The binder covers a patch of phosphoglycerate mutase built around the strand at the end of the target's chain, with a loop on one side and a helix on the other. The target is the 2,3-diphosphoglycerate-dependent enzyme from Gammaproteobacteria, and its partner is a 66-residue minibinder. All structures and binding changes here are computed, and none is confirmed by measurement.

Target sequence: MSRSIWFVRHAQSEYNQKKLFTGWHDPNLTEHGIEKAQQLKKDLEGINFSHVFSSPLKRAYSTAMILAHEDKIVVDERLKERSYGDWSAKNKEEVKAIEGEENYRAARRGWNTSPPNGESLKDVSIRVKPFIENLPEQGNILVVSHGNTIRAISVLFGINSEESVSSFEIKVGTVLKV

Starting binder: MKIDYDYLKKRAQENPIEVINYFEDLSDEIDITVIIYAYRDKDGRPAIELRVRVDGERRKFYKQLD

Computed backbone of the complex, before any changes:
Amino acid sequence: MSRSIWFVRHAQSEYNQKKLFTGWHDPNLTEHGIEKAQQLKKDLEGINFSHVFSSPLKRAYSTAMILAHEDKIVVDERLKERSYGDWSAKNKEEVKAIEGEENYRAARRGWNTSPPNGESLKDVSIRVKPFIENLPEQGNILVVSHGNTIRAISVLFGINSEESVSSFEIKVGTVLKV
Amino acid sequence: MKIDYDYLKKRAQENPIEVINYFEDLSDEIDITVIIYAYRDKDGRPAIELRVRVDGERRKFYKQLD
């Protein structure tokens, strides 16, 4: 008996298009994002997902609804994106200019540093770890979540170290299969 | 368009994210899906394999993680 877990970063949202930090803000998918999610559904065709989990945030849940039947989707709050705290809804280049490159990179990409009133990647790993530990032990499992949450998950699975995760990126619509 | 897959295979050994970004930059013009397969190879070593679908054609890029 085997298990596979398919972590999907949601499709493009309005804030991704506008280059804003999103975090726990709740924008919709763009039309382009919906189209790309439909294309992803076709590429995953033939995989029988026995369990489907999603972040409660609309961009992730809407992506999951495209990829799977709504009645199969179990929402889990621990799958939410990293909170960006005070950076939420702000333009990425403007925040970078205010914070300076070193501080910006440490908080944006690093393991231990958070935006003010936000979460570090370490914080995300702590809340998502029990979700991972309680997943079914067999079957094909679909998990629709967010870029930084999947980056934290990659450390929990040993795909990345706390150091290497700073250079690891999951773009909208990309799948990490373990 | 012409894609230099031999060059991208070499770049994947240095930084597989470069390969993902390359195909993402083309995504408005071509149909692209990226799946990152993370596993342990037959010797127990961690590895990733990037499987990319470009306009219906499949390509693979392998990197052993140390």

The binder's first strand pairs with the target's strand through backbone hydrogen bonds from Val34, Ile36 and Ala38 to target Val175 and Lys177. Its second helix meets target Lys36, Phe168 and Lys171. Each mutant is built on and compared with the baseline, the best binder so far.

## Positions 33 and 34

Introduced into this binder, asparagine in place of Thr33 and glutamate in place of Val34 are a large setback for predicted binding. In the baseline, Thr33 hydrogen-bonds to target Asp43 and Val34 rests against target Thr174. The mutant cannot be placed reliably on the target. Losing two beta-branched residues, which favor strands, may undermine the pairing.

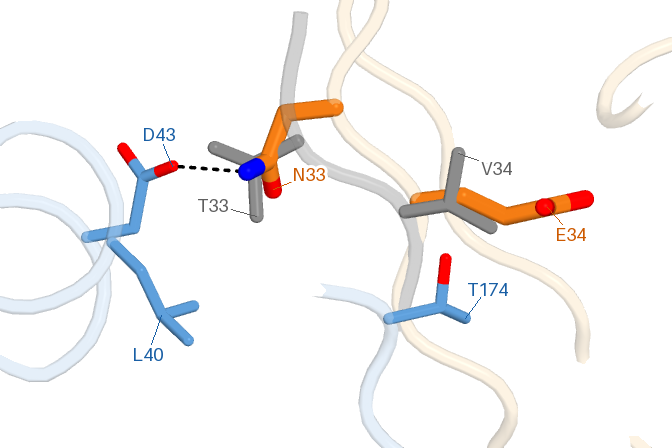
Asparagine at 33 and glutamate at 34, with old side chains gray, new ones orange, and target Leu40, Asp43 and Thr174 blue. Only one of the repeated predictions is pictured each time, with dashes for its possible hydrogen bonds; some don't hold up in repeat predictions, and the text doesn't count them.

## Positions 31 and 53

Checked computationally, serine in place of Asp31 with isoleucine in place of Arg53 looks like a wash. Loop position 31 only grazes the target either way. On the second strand, Ile53 still touches target Asp43 but cannot form arginine's salt bridge, which suggests that bridge is dispensable. The baseline stays.

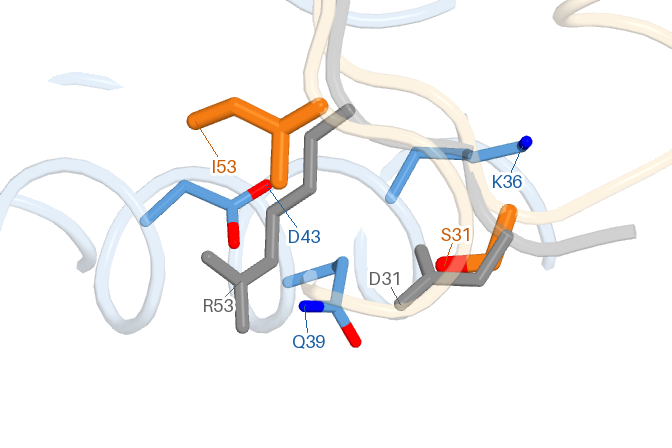
Serine at 31 and isoleucine at 53, with target Lys36, Gln39 and Asp43.

## Position 24

Modelled binding is evaluated for glutamine in place of Glu24, which helps greatly. Glutamate at this second-helix position simply lies against target Lys171. Glutamine adds hydrogen bonds to the target's Thr174 and the backbone of its Glu169 and Lys171, probably because an amide can donate hydrogen bonds as well as accept them. Binder Asp28 also gains a salt bridge to that lysine. Gln24 joins the baseline.

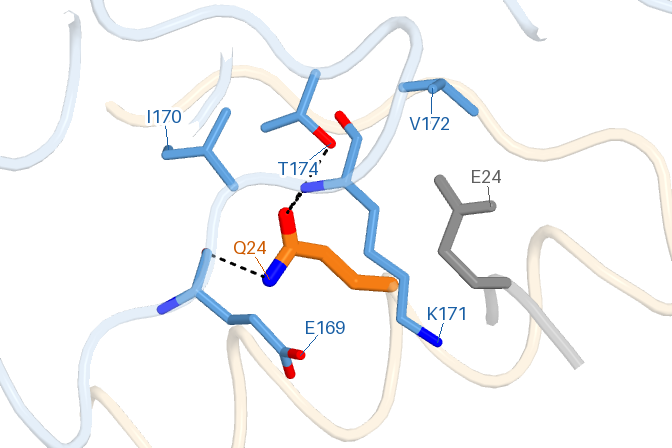
Glutamine at 24, with target Glu169, Lys171 and Thr174.

## Positions 33 and 38

Lysine in place of Thr33 and glutamate in place of Ala38 together deal predicted binding a heavy blow. No dependable complex emerges. One mutation removes the threonine that bonds to target Asp43, and the other puts a charge where alanine meets the target's nonpolar Ile159. Either could be responsible.

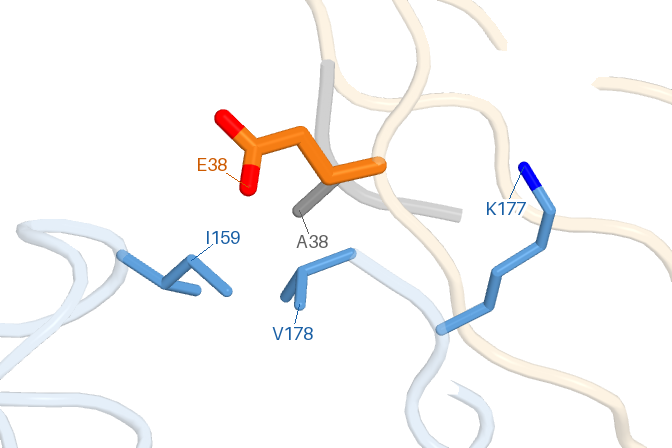
Glutamate at 38, with target Ile159, Lys177 and Val178.

## Positions 24 and 36

In silico, tyrosine in place of Gln24 with methionine in place of Ile36 looks like a major downgrade. Tyrosine only brushes the target and makes none of glutamine's hydrogen bonds. Met36 keeps isoleucine's contacts with target Phe168 and Leu176 and adds Ile170, but binder Val34 loses its backbone bond to target Val175. The missing hydrogen bonds are a plausible cause, though neither mutation is tested alone.

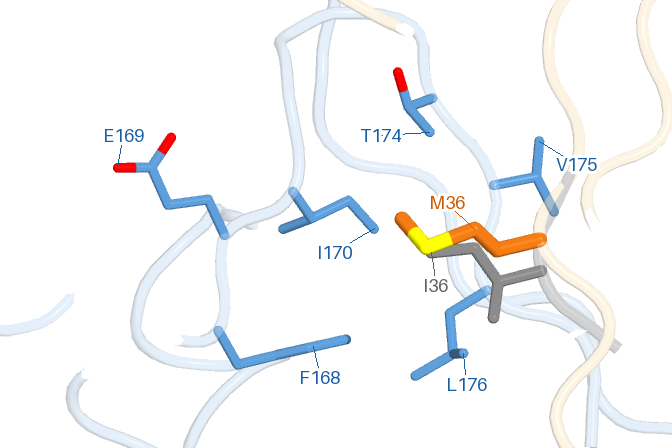
Methionine at 36, with target Phe168, Ile170 and Leu176.

## Position 35

Evaluated on its own, glutamate in place of Ile35 hurts predicted binding badly. Isoleucine sits against the target's Trp6 and Val175, whereas glutamate hardly reaches the valine. The neighboring backbone bond from binder Val34 goes too. A carboxylate probably suits this greasy surface poorly, since it gives up water for little in return.

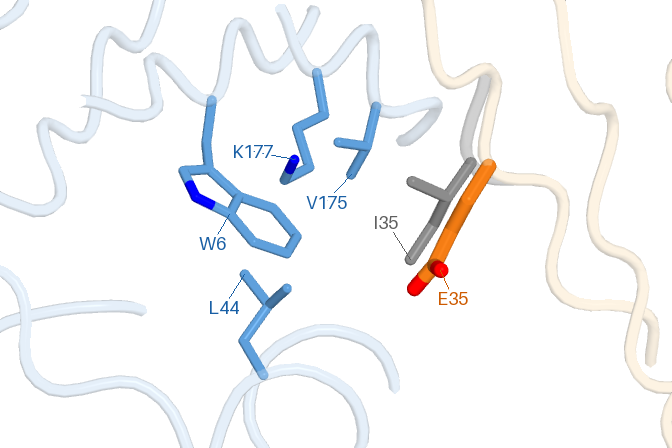
Glutamate at 35, with target Trp6, Leu44, Val175 and Lys177.

## Positions 28 and 32

Introduced together, glutamate in place of Asp28 and valine in place of Ile32 improve predicted binding. Glu28 keeps the salt bridge to target Lys171 and, being longer, also leans on that lysine. Position 32 skims target Lys36 before and after, while binder Ile17 picks up contact with target Phe168. The extra packing may explain the gain, and both mutations carry forward.

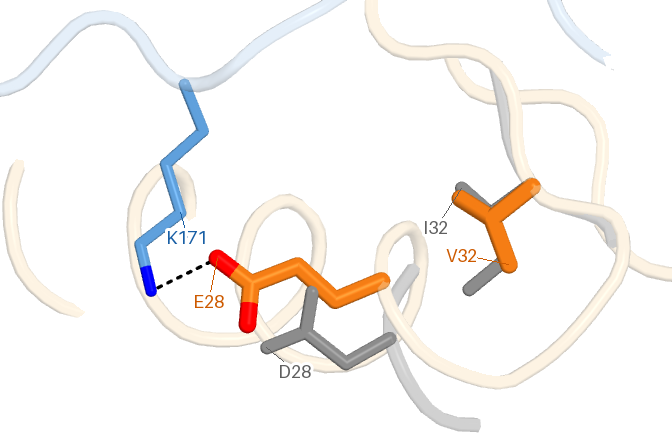
Glutamate at 28 and valine at 32, with target Lys171.

## Positions 35 and 37

By computation, tryptophan in place of Ile35 with serine in place of Tyr37 is a steep downgrade. Tryptophan touches more of the target, reaching Trp6, Asp43 and Leu44 as well as Val175. Serine, however, gives up tyrosine's contact with target Trp6, and hydrogen bonds to the target's Lys36 and Asp43 disappear. The bulky ring may push the binder off the target's helix, or the tyrosine may be missed.

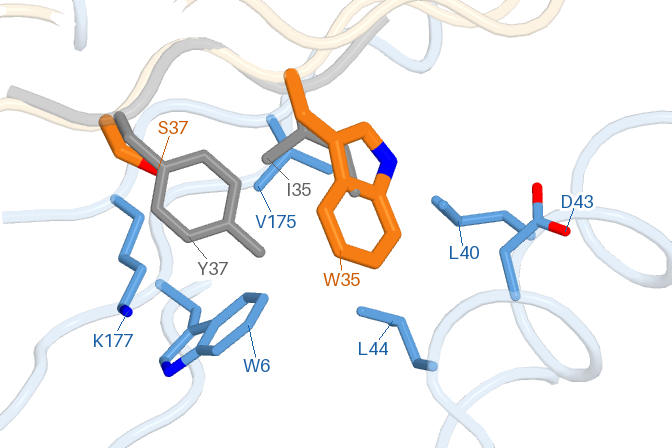
Tryptophan at 35 and serine at 37, with target Trp6, Asp43, Leu44, Val175 and Lys177.

## Position 27

Binding is modelled for histidine in place of Ser27, which hurts it. Histidine keeps the backbone hydrogen bond to target Lys36 and settles against both that residue and target Val172. Next door, binder Glu28 loses its packing and salt bridge with target Lys171, apparently a poor trade.

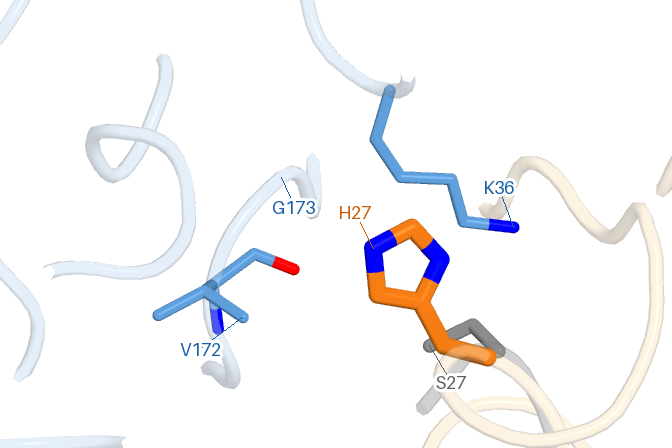
Histidine at 27, with target Lys36, Val172 and Gly173.

## Positions 10 and 38

In this binder, glutamate in place of Lys10 and leucine in place of Ala38 are a setback for predicted binding. Position 10, on the first helix, has no lasting target contact in either form. Leu38 retains alanine's contacts and adds the target's Leu176 and Val178. The contacts do not explain the decline.

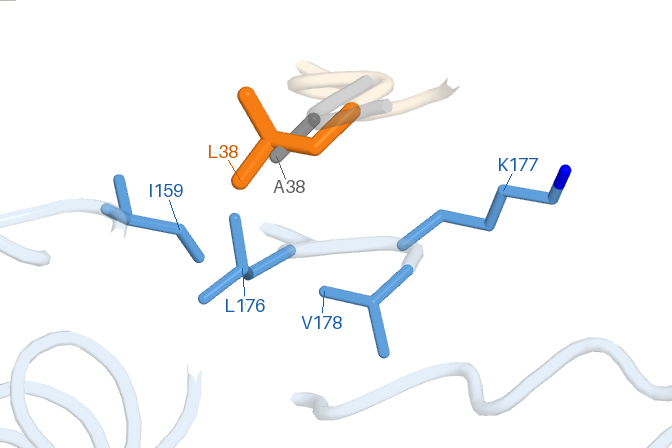
Leucine at 38, with target Ile159, Leu176, Lys177 and Val178.

## Positions 28 and 46

Checked in silico, leucine in place of Glu28 with arginine in place of Pro46 looks like an upgrade. Leucine gives up the salt bridge but stays against target Lys171, whose long hydrocarbon stem can suit a nonpolar neighbor. On the second strand, where proline makes no regular contact, arginine hydrogen-bonds to the backbone of target Gly158. Both mutations enter the baseline.

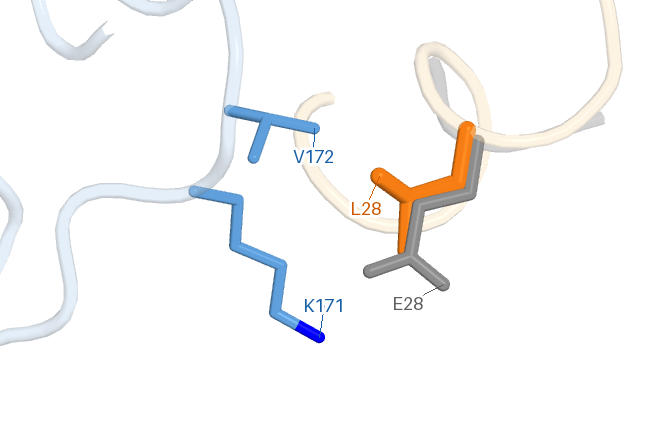
Leucine at 28, with target Lys171 and Val172.

## Position 46

When binding is computed for glutamate in place of Arg46, the mutation hurts. The hydrogen bond to target Gly158 fades to a glancing contact. Arginine can donate to a backbone carbonyl and glutamate cannot, which suggests that Arg46 contributes in its own right.

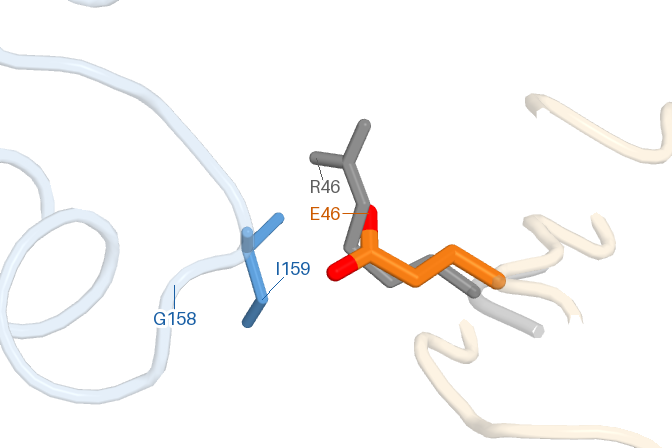
Glutamate at 46, with target Gly158 and Ile159.

## Position 24 revisited

Put back into the binder, glutamate in place of Gln24 sets predicted binding back. It keeps hydrogen bonds to the target's Thr174 and Lys171 backbone and also touches its Ile170, but the bond to the backbone of target Glu169 is gone. That fits the idea that this loop rewards a hydrogen-bond donor.

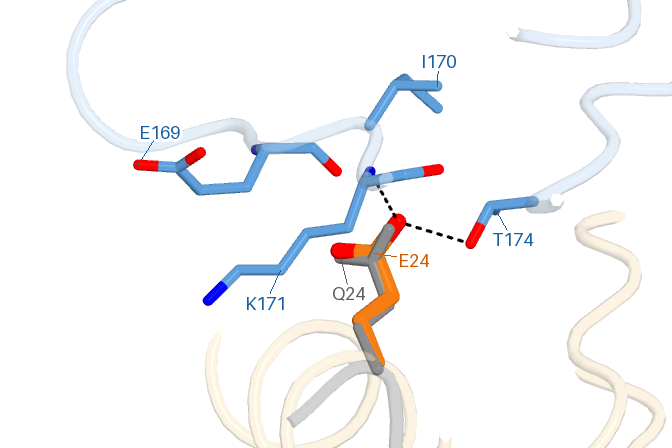
Glutamate at 24, with target Glu169, Ile170, Lys171 and Thr174.

## Positions 28 and 36

Modelled together, glutamate in place of Leu28 and lysine in place of Ile36 look like a severe downgrade. The mutant finds no convincing position on the target. Glu28 works in an earlier baseline, so suspicion falls on the lysine, which brings a charge to where isoleucine nestles against target Phe168 and Leu176.

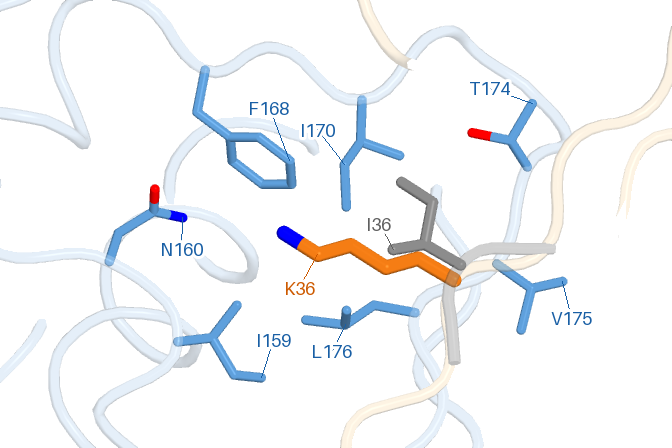
Lysine at 36, with target Phe168, Ile170 and Leu176.

## Positions 34 and 36

Evaluated as a pair, arginine in place of Val34 and valine in place of Ile36 sharply hurt predicted binding. The complex is too uncertain for its contacts to be read. Arginine may crowd the spot Val34 occupies beside target Thr174, and the shorter valine at 36 may fall short of target Phe168 and Leu176.

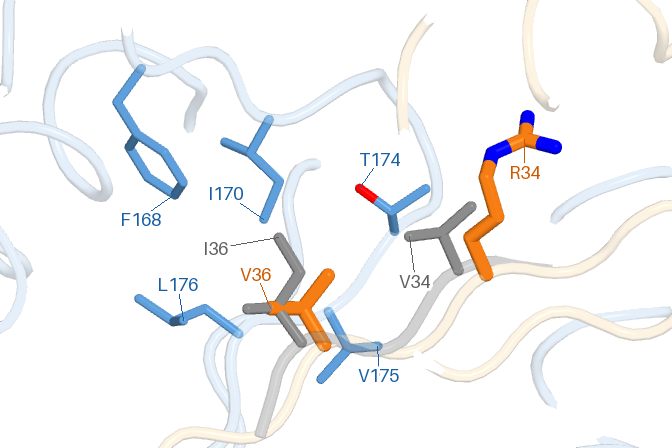
Arginine at 34 and valine at 36, with target Phe168, Thr174 and Leu176.

## Position 38

Introduced alone, tyrosine in place of Ala38 is a neutral change for predicted binding. Like alanine, it touches target Ile159 and pairs with the backbone of target Lys177. A large side chain evidently can fit, so bulk alone is unlikely to explain the earlier mutant with leucine here. The baseline keeps alanine.

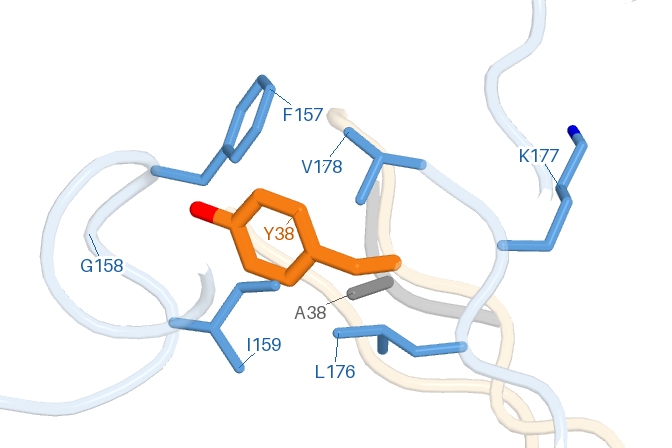
Tyrosine at 38, with target Phe157, Ile159 and Lys177.

## Positions 34 and 36 revisited

On a computational check, tyrosine in place of Val34 with phenylalanine in place of Ile36 looks like a big downgrade. No trustworthy bound structure results. The baseline's compact residues fit against target Thr174, Phe168 and Leu176, and two aromatic rings may hold the strands too far apart to pair.

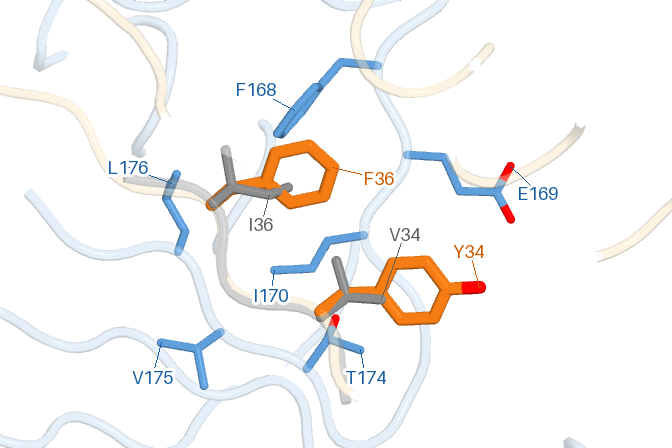
Tyrosine at 34 and phenylalanine at 36, with target Phe168, Thr174 and Leu176.

## Positions 35 and 58

Predicted binding is evaluated for glutamate in place of Ile35 with lysine in place of Arg58, which hurts it greatly. Glu35 still meets target Val175 but loses isoleucine's contact with target Trp6. Position 58, on the third strand, gives up only a faint touch on target Asp43. Glutamate is the likely cause, given its similar effect alone.

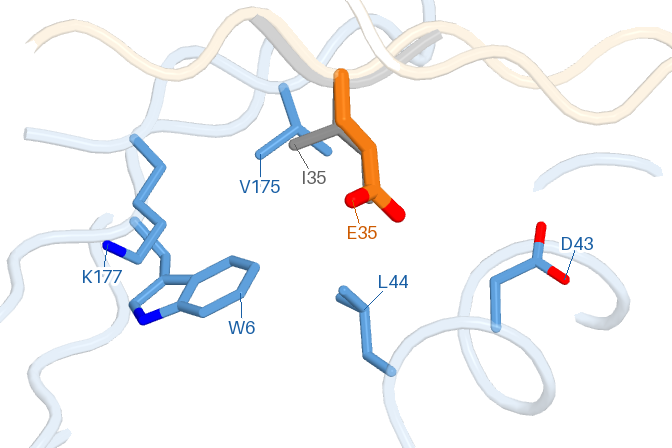
Glutamate at 35, with target Trp6, Asp43 and Val175.

## The resulting design

The best design carries glutamine in place of Glu24, leucine in place of Asp28, valine in place of Ile32 and arginine in place of Pro46. It is predicted to bind far better than the starting binder, with a confidently modelled interface.

Final binder: MKIDYDYLKKRAQENPIEVINYFQDLSLEIDVTVIIYAYRDKDGRRAIELRVRVDGERRKFYKQLD

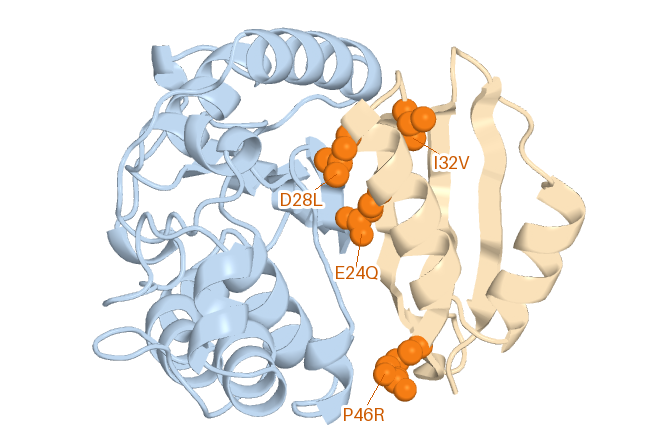
The whole final complex, with the target pale blue, the binder pale orange and side chains that differ from the start as orange spheres.

## What this target wants

The predictions favor a binder strand that pairs with the backbone of target Val175 and Lys177 and carries compact, nonpolar, beta-branched side chains at its center. Val34 meets target Thr174, Ile35 covers target Trp6 and Val175, and Ile36 fits against target Phe168 and Leu176. On either side, the best design keeps Thr33 bonded to target Asp43 and Tyr37 against target Trp6, while position 38 accepts alanine or tyrosine.

Around that strand, the predictions favor side chains that can donate hydrogen bonds to the target's loop backbone: glutamine at 24 for target Glu169, and arginine at 46 for target Gly158. They also prefer serine to histidine at 27. A side chain at 28 that lies against target Lys171 appears useful, though each gain there comes with a second mutation. Salt bridges from binder positions 28 and 53 seem optional.

The clearest things to avoid are glutamate at binder position 35 and, in place of the donors, at 24 or 46. Charged or aromatic residues at 34 and 36 also look risky, although that evidence comes from double mutants. Several mutants add packing yet are expected to bind less well, so a new contact is worth weighing against whatever its neighbors lose.